The target was a protein annotated as containing a type IV Mrr restriction endonuclease domain. Its site comprised two largely helical stretches and their neighbouring loops, where exposed hydrophobic side chains lay among polar and charged ones.

Target sequence: MLPEDKMPEAEVTLRLAISLIESDHVVGDIQAAIDGAQVKTGSTIHFPIVEFLNAHGWESTEQREQWQAKYSNKKYSASIIIHSSSGEGDLVADLKSGQRLRVESKKGPLKRSKSSQEYPLIREAIGQLITVEHAEESDVLAVAVPKSEKFDALAEQWRIRPLMKSTGLHIITVGRDNSISGLSDVGI

Starting design, a 67-residue minibinder: GSDDDDDEDDEEELAKILLAAYIEAFKKNPGKDKEKLKKRFAKEIEYLRKNFPDSEDFKELEEALAS

Predicted complex (target, then binder):
Amino acid sequence: MLPEDKMPEAEVTLRLAISLIESDHVVGDIQAAIDGAQVKTGSTIHFPIVEFLNAHGWESTEQREQWQAKYSNKKYSASIIIHSSSGEGDLVADLKSGQRLRVESKKGPLKRSKSSQEYPLIREAIGQLITVEHAEESDVLAVAVPKSEKFDALAEQWRIRPLMKSTGLHIITVGRDNSISGLSDVGI
Amino acid sequence: GSDDDDDEDDEEELAKILLAAYIEAFKKNPGKDKEKLKKRFAKEIEYLRKNFPDSEDFKELEEALAS
Repeated sequence: MLPEDKMPEAEVTLRLAISLIESDHVVGDIQAAIDGAQVKTGSTIHFPIVEFLNAHGWESTEQREQWQAKYSNKKYSASIIIHSSSGEGDLVADLKSGQRLRVESKKGPLKRSKSSQEYPLIREAIGQLITVEHAEESDVLAVAVPKSEKFDALAEQWRIRPLMKSTGLHIITVGRDNSISGLSDVGI
Repeated sequence: GSDDDDDEDDEEELAKILLAAYIEAFKKNPGKDKEKLKKRFAKEIEYLRKNFPDSEDFKELEEALAS
């Protein structure tokens, strides 16, 4: 069962992937890099990745039971390819615009609880985006965080301030209804 | 709110976030990769130089760029 008060990082990544495909924004398959420690450590399951995807209509195309697999949904031509190799982004997708989207995802609170958790998470993600390997100048670079009052406010401030706009970096907020905000500049 | 920390989204605070990220990136990517990062973010660094010249973090960024 997913926590009510926070969204795990893997959930952020996968809900974004589902939203992009189901809203018909991508060409080809989405690559999703999920750290195995987010899925389980030892005998402890942290995120039921296969069960989550099945509940959204996405099923593994492979016969053996492995969470790292290609997942498909008969309603859509694109698949979600889940692996654990990082360095090029937590989510990589080719947009219909012709640009490549590279996303660094961060977990976070859905409700206000303790102060300032959101700023360090965004700072860390920006640092990772700046050093993403093989990025081209035309690539769309984004941080993805949960949709919440605080994260949405930060994302809005990012969009309207000249220095932040000049970076070309985006902040995406991802809801549990699979809604996304923060990519309007690229038609999404 | 009653706490100014909850509203630390002014341009100066966001500039500190960017400066810290650039300093770390340049320190971790010496040599050939540093030159790619300099070129990619040259306009943003110049904006920071022009608009936040007295920042102690900007001094550290300049040192990271020069090394």

All structures and changes in binding described here came from computation, and none was measured at the bench. Every residue numbered above 100 belongs to the target, and the rest belong to the binder.

The binder began with an acidic loop. In the starting model, its first helix set Leu14 and Leu18 against the target's patch of Leu163, Met164 and Thr167, and Tyr22 against Ile130. The second helix brought Leu37 and Phe41 to Ile130, and Tyr47 and Leu48 to Leu163. This design served as the initial running best, and each mutant was made from the running best of the moment.

The first mutant combined Asp9 to Gln, Ala15 to Trp, Ala25 to Ser and Glu44 to Arg. Asp9 had no steady partner, Ala15 grazed Leu163 and Met164, Ala25 grazed Ile130 and Thr131, and Glu44 rested on Ser166 and Thr167. In the prediction, the mutant looked like a worse binder than the running best. It could not be placed reliably on the target. Tryptophan and arginine may have been too bulky for their positions, but no single replacement could be blamed.

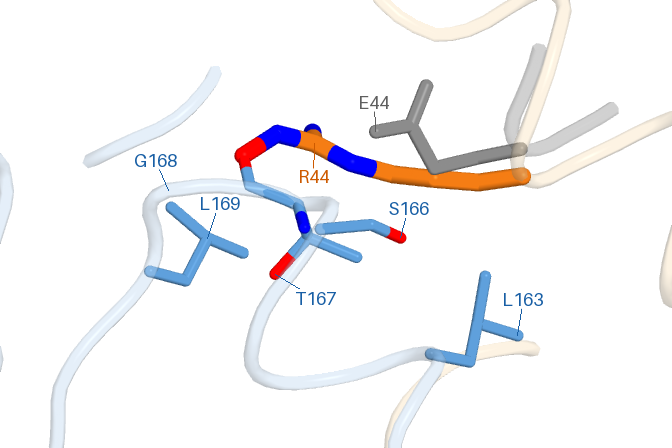
Glu44 to Arg near Ser166 and Thr167, with the old side chain in gray, the new one in orange and the target's residues in blue. Dashes in these pictures mark polar contacts in a single prediction; some don't hold up in repeat predictions, and the text doesn't count them.

Tyr22 to Leu exchanged an aromatic ring lying on Ile130 for a smaller aliphatic group. The mutant was predicted to engage the target about as strongly as the running best did. Leu22 only brushed Ile130, but Glu11 gained a hydrogen bond to the Leu163 backbone, Leu14 reached Arg161, and Ile17 reached Ile126. These gains may have offset the looser contact. Tyrosine stayed for the time being.

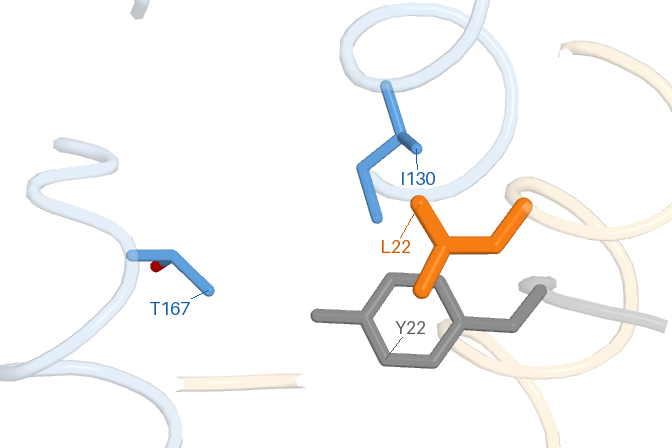
Tyr22 to Leu beside Ile130 and Thr167.

Glu44 to His put an imidazole ring where the carboxylate side chain had met Ser166 and Thr167. Carrying it, the binder formed a modelled interaction that roughly matched that of the running best. Its placement was uncertain, however, so the tie said little about how histidine fitted there, and the replacement was not kept.

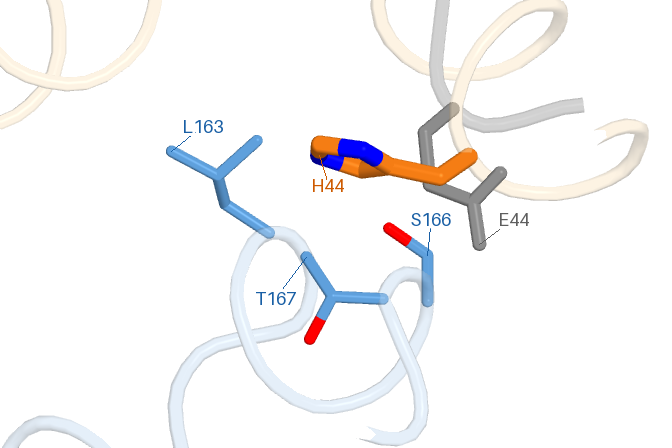
Glu44 to His near Leu163, Ser166 and Thr167.

Asp5 to Leu was paired with Leu14 to Gly. Asp5 had no lasting contact, whereas Leu14 leaned on Met164. This mutant looked, by computation, like a worse binder than the running best, and it found no dependable position on the target. Glycine offers no side chain to bury and tends to destabilize helices, which made it the likelier cause, although it was not tested alone.

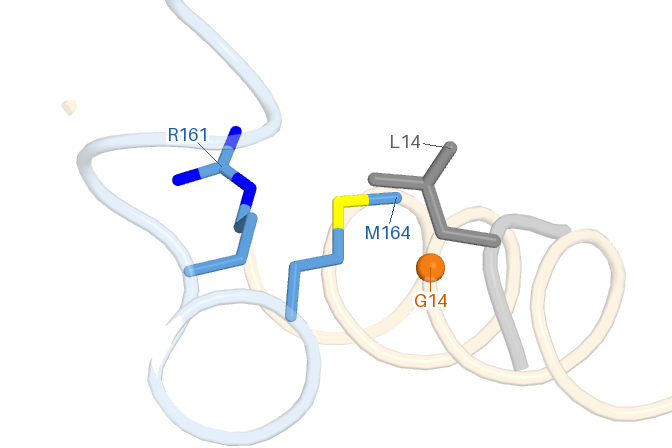
Leu14 to Gly next to Arg161 and Met164.

Ala15 to Ile and Leu48 to His approached the same patch from both helices. Ala15 had lightly touched Leu163 and Met164, and Leu48 had sat against Leu163. The mutant was predicted to engage the target less strongly than the running best did. No trustworthy arrangement emerged. Isoleucine might have crowded the patch, or polar histidine might have made a poor neighbour for Leu163.

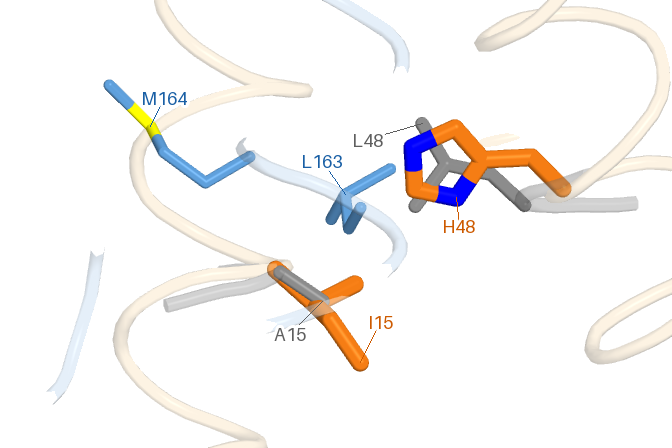
Ala15 to Ile and Leu48 to His around Leu163 and Met164.

Asp9 to Glu lengthened a loop residue with no steady partner, while Ala21 to Glu altered one that skimmed Ile126, Gly127 and Ile130. Carrying both, the binder formed a computed interaction weaker than that of the running best, and its position was unresolved. Burying a carboxylate against nonpolar surface costs it its surrounding water, so Glu21 was the more plausible source of trouble.

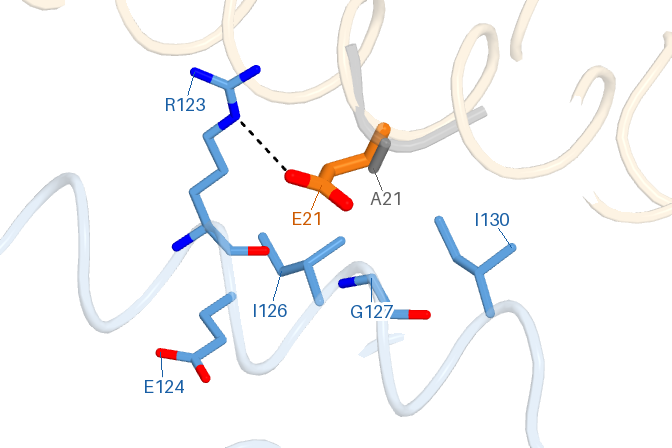
Ala21 to Glu facing Ile126, Gly127 and Ile130.

Asp9 to Gln returned alongside Ile17 to Val. Asp9 had no regular contact, and Ile17 lay against Arg123. The mutant looked like neither a better nor a worse predicted binder than the running best. Valine keeps the branched, hydrophobic character of isoleucine, which might explain the tolerance, but the complex was too uncertain for contacts to be read. Neither replacement was retained at this point.

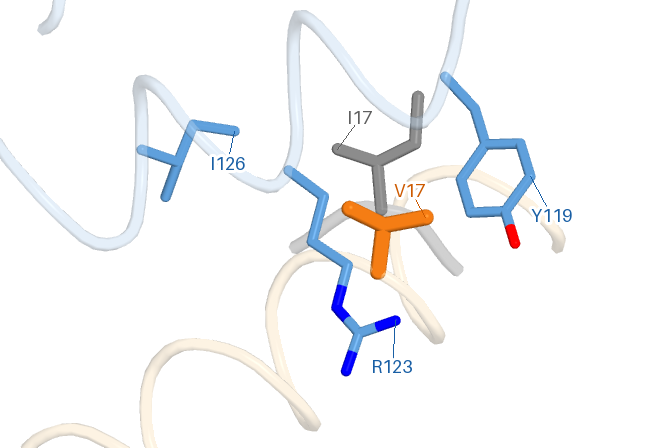
Ile17 to Val near Tyr119, Arg123 and Ile126.

The next mutant combined Asp7 to Pro, Leu14 to Ile, Asn29 to Phe and Glu44 to Thr. Asp7 had grazed Lys150 and Asn29 had grazed Thr131, while Leu14 rested on Met164 and Glu44 on Ser166 and Thr167. It was predicted to engage the target far more strongly than the running best did, and it became the new running best with all four replacements.

The binder shifted on the target. Ile14 nestled against Trp158, Arg161 and Leu163, Phe29 covered Thr131 and Glu133, and Pro7 brushed Tyr119. Thr44 made hydrogen bonds to Ser166 and to the backbone of Ser166 and Thr167. Elsewhere, Glu11 bonded to the Leu163 backbone, Ile17 reached Trp158, and Lys39 reached Glu137. Broader hydrophobic contact and a short hydroxyl side chain able to reach the target's backbone probably helped, but the credit belonged to the set as a whole.

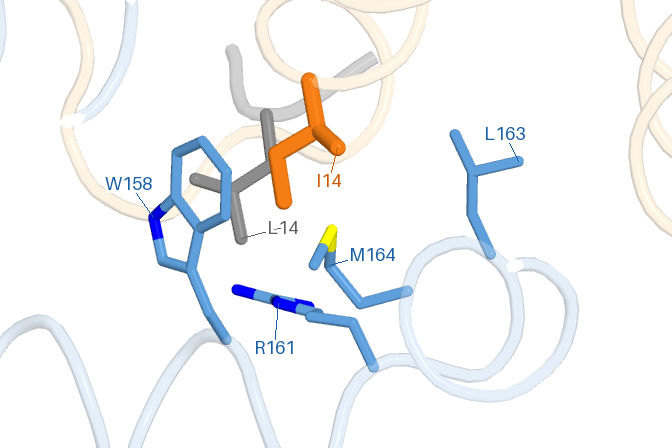
Leu14 to Ile among Trp158, Arg161, Leu163 and Met164.

Leu48 to Val shortened a side chain that rested on Leu163. Carrying it, the binder formed a predicted interaction weaker than that of the running best. Val48 only just reached Leu163. Since this replacement stood alone, it suggested that the position needed the length of leucine as well as its hydrophobicity, a reading consistent with the earlier mutant containing His48.

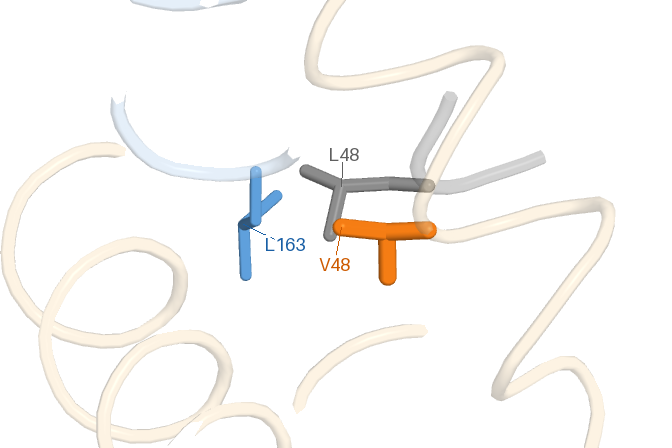
Leu48 to Val opposite Leu163.

Leu18 to Met and Phe41 to Ile changed the middle of the interface, where Leu18 contacted Leu163 and Thr167, and Phe41 contacted Ile130, Thr167 and Leu169. In the model, this mutant looked like a far worse binder than the running best, and it had no reliable placement. Both new side chains were still hydrophobic, so shape probably mattered: methionine is more flexible than leucine, and isoleucine lacks the broad face of a ring. Their separate effects remained unknown.

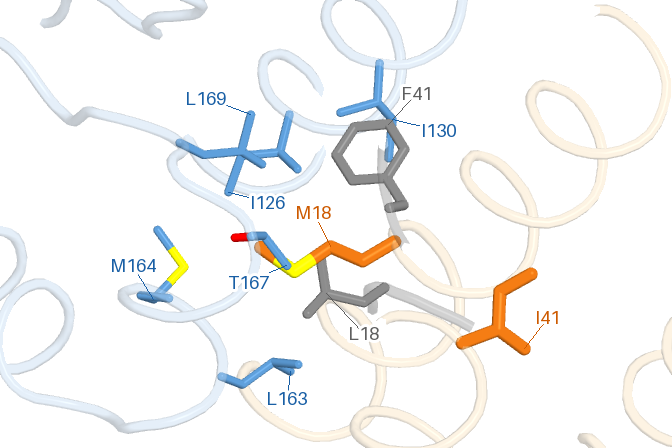
Leu18 to Met and Phe41 to Ile amid Ile130, Leu163, Thr167 and Leu169.

Asp6 to Asn, Glu13 to Lys, Tyr22 to Asp and Tyr47 to Glu came together. Asp6 had no stable partner, Glu13 skimmed Tyr119 and Arg123, Tyr22 lay on Ile130, and Tyr47 lay on Pro162 and Leu163. The mutant was predicted to engage the target far less strongly than the running best did. Its docking was uncertain. Trading aromatic rings for acids beside hydrophobic residues was a likely cost, and Lys13 might also have been repelled by Arg123.

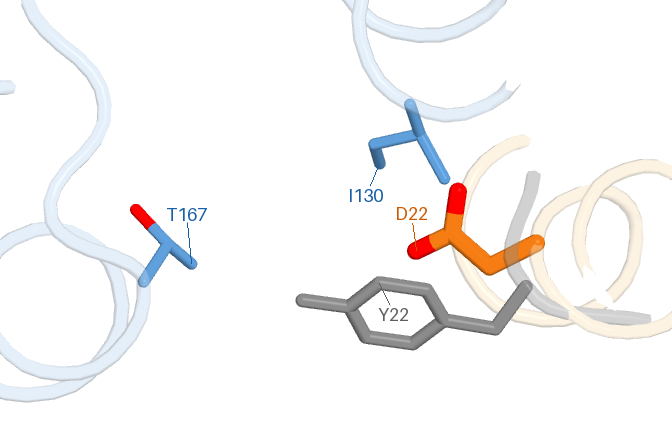
Tyr22 to Asp near Ile130 and Thr167, with the mutant laid onto the earlier design's pose.

Another mutant carried Asp4 to Gln, Pro7 to Val, Glu13 to Ala and Lys36 to Glu. Asp4 had faintly touched Ser116, Pro7 had done so with Tyr119, and Glu13 with Tyr119 and Arg123, while Lys36 formed a salt bridge with Glu136. With these replacements, the modelled interaction was weaker than that of the running best. Gln4, Ala13 and Glu36 had no steady partners, and Val7 merely grazed Gln157. Lys39 also lost its packing against Glu137, and Arg40 its hydrogen bond to the Asp139 backbone. The charge reversal at position 36 may have pushed the second helix away from this acidic loop, though it was not isolated.

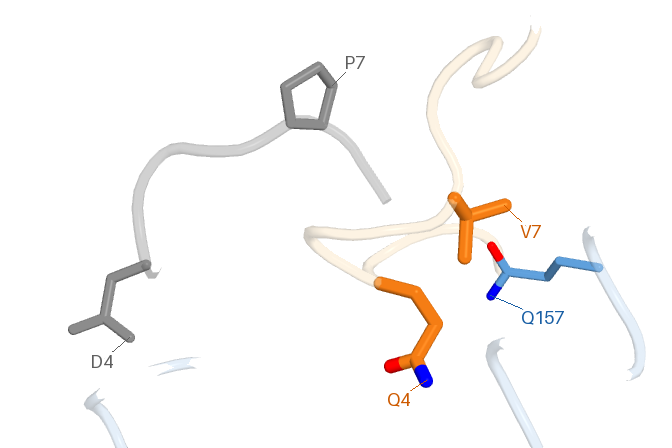
Pro7 to Val and Asp4 to Gln, with Gln157 drawn and the old binder laid onto the new pose.

Ile17 to Val and Tyr22 to Leu were then combined. Ile17 by now touched Tyr119, Arg123 and Trp158, and Tyr22 still lay on Ile130. The mutant looked like a better predicted binder than the running best and took its place. Val17 sat against Arg123, Ile126 and Trp158, Leu22 only brushed Ile130, and Thr44 lost its packing against Ser166. These contacts did not readily explain the gain. Each replacement had appeared in a neutral mutant of the starting design, so their value may have depended on each other or on the shifted binding position.

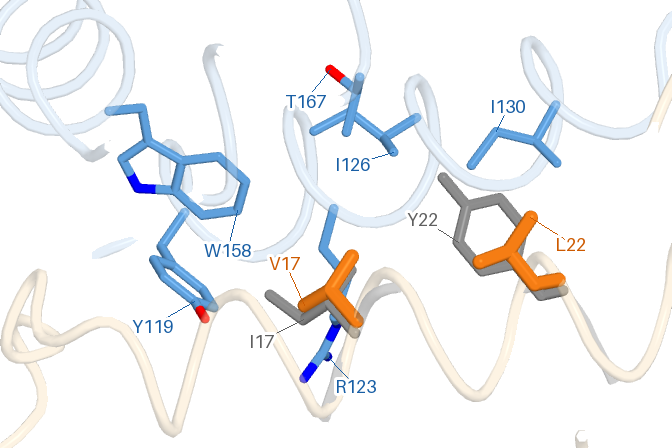
Ile17 to Val and Tyr22 to Leu near Arg123, Ile126, Ile130 and Trp158.

Ser2 to Tyr placed a ring near the binder's amino terminus, where serine had made no lasting contact. The mutant was expected to engage the target about as strongly as the running best did. Tyr2 reached Lys114, but a contact made from a presumably mobile tail may be worth little, and it was not carried forward.

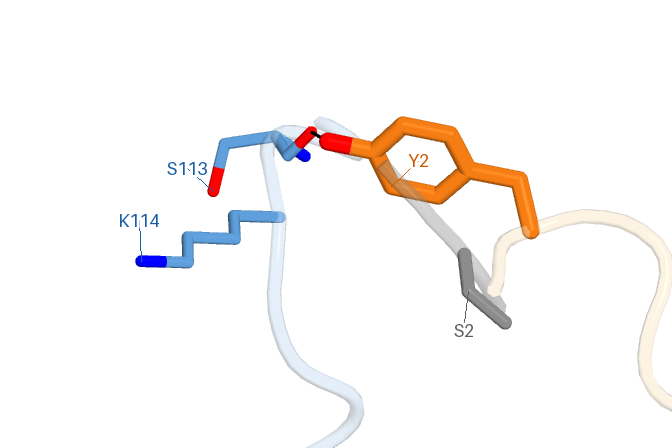
Ser2 to Tyr beside Ser113 and Lys114, with the old binder laid onto the new pose.

Asp5 to Asn removed the charge from a residue that hydrogen-bonded to the Ser116 backbone. Carrying it, the binder formed a computed interaction that roughly matched that of the running best. Asn5 had no steady partner, while Asp6 came to lie against Lys150. The acidic loop seemed able to trade one contact for another, and Asp5 stayed.

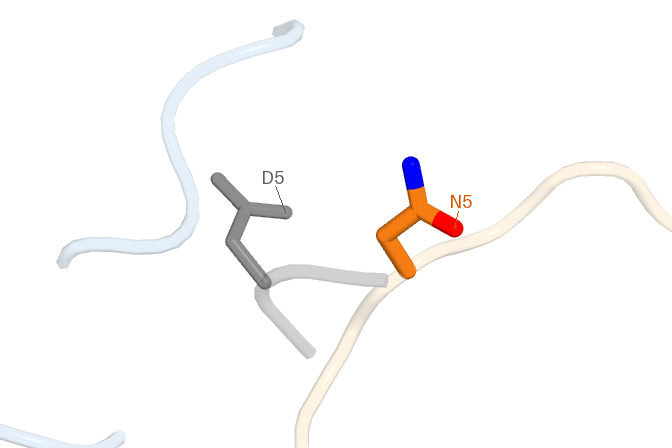
Asp5 to Asn, with the old binder laid onto the new pose and no target residue close enough to be drawn.

Glu24 to Lys reversed the charge of a side chain resting on Thr131. By prediction, the mutant looked like neither a better nor a worse binder than the running best. Lys24 rested on Thr131 too, suggesting that the contact relied on the methylene groups both residues possess, whichever charge they carry. Glu24 was retained.

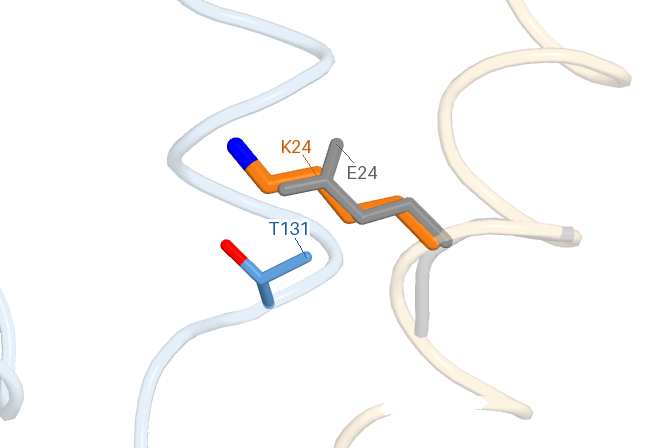
Glu24 to Lys next to Thr131.

Asp6 to Glu, Pro7 to Trp, Ala25 to Asn and Lys39 to Arg were made together. Asp6 formed a salt bridge with Lys150, Pro7 lay on Tyr119, Ala25 grazed Ile130 and Thr131, and Lys39 lay against Glu137 in a salt bridge. The mutant was predicted to engage the target less strongly than the running best did. Arg39 preserved the lysine's interactions and Asn25 settled on Thr131, but Glu6 and Trp7 held no steady contacts. The loss of those loop attachments was a plausible cause, though a polar residue near Ile130 could also have contributed.

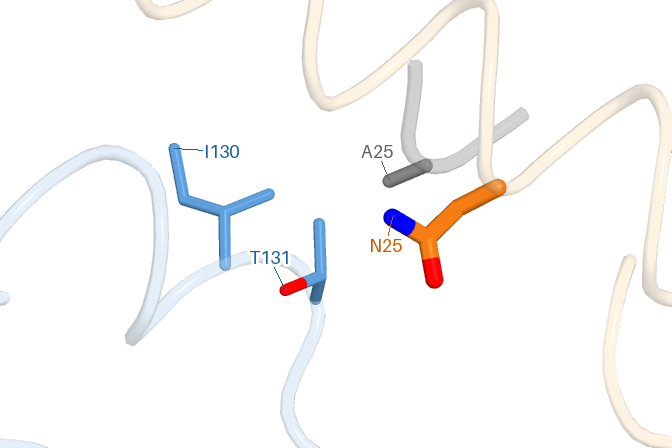
Ala25 to Asn near Ile130 and Thr131.

Glu13 to Tyr introduced an aromatic ring where glutamate had only skimmed Tyr119. Carrying it, the binder formed a predicted interaction stronger than that of the running best, and the replacement was kept. Tyr13 lay against Tyr119 and Trp158 and hydrogen-bonded to the Tyr119 backbone. Asp3 gained a salt bridge with Lys150 and Asp10 a hydrogen bond to Tyr119, while Glu11 lost its bond to the Leu163 backbone and Val17 its contact with Trp158. Tyrosine probably suited this aromatic corner because it supplied both a flat surface and a hydroxyl, a combination that glutamate, lysine and alanine all lacked.

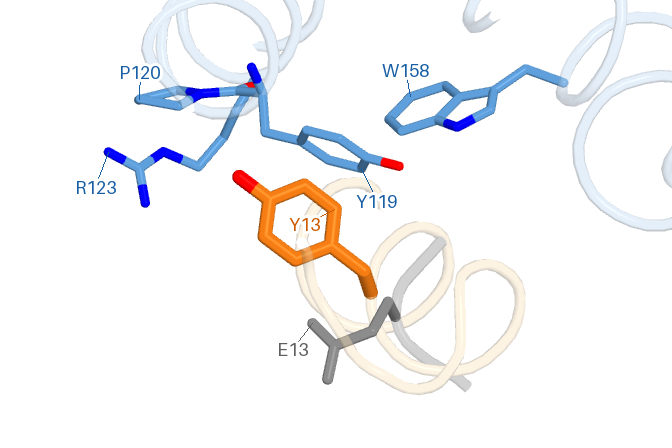
Glu13 to Tyr among Tyr119, Pro120, Arg123 and Trp158.

That mutant was the best design overall. It differed from the start by Asp7 to Pro, Glu13 to Tyr, Leu14 to Ile, Ile17 to Val, Tyr22 to Leu, Asn29 to Phe and Glu44 to Thr. It was predicted to bind far better than the starting design, and its interface was modelled with confidence.

Final sequence: GSDDDDPEDDEEYIAKVLLAALIEAFKKFPGKDKEKLKKRFAKTIEYLRKNFPDSEDFKELEEALAS

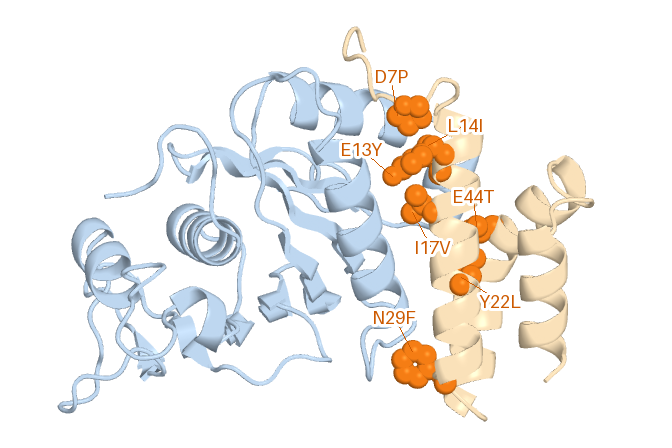
The whole final complex, with the target in pale blue, the binder in pale orange and the side chains that differ from the start as orange spheres.

For this target, the predictions favored a closely fitted hydrophobic centre: Ile14, Leu18, Tyr47 and Leu48 around the target's Leu163, Val17 against Arg123 and Ile126, and Phe41 with the small Ala21 and Ala25 on Ile130. Around that centre they favored tyrosine at position 13 for Tyr119 and Trp158, a ring at 29 over Thr131 and Glu133, and a short hydroxyl side chain at 44 for Ser166 and Thr167. At the rim, the preferred design matched charges, with Asp3 and Asp6 facing Lys150, and Lys36 and Lys39 facing Glu136 and Glu137. Positions 2, 5 and 24 tolerated the replacements tried.

The clearest single-position lessons were to use tyrosine at 13 and to avoid shortening Leu48. On the less certain evidence of combined replacements, the predictions also argued against glycine at 14, added bulk at 15, reshaping Leu18 and Phe41 together, and acids at 21, 22 or 47, beside hydrophobic surface, or at 36, opposite the target's acidic loop.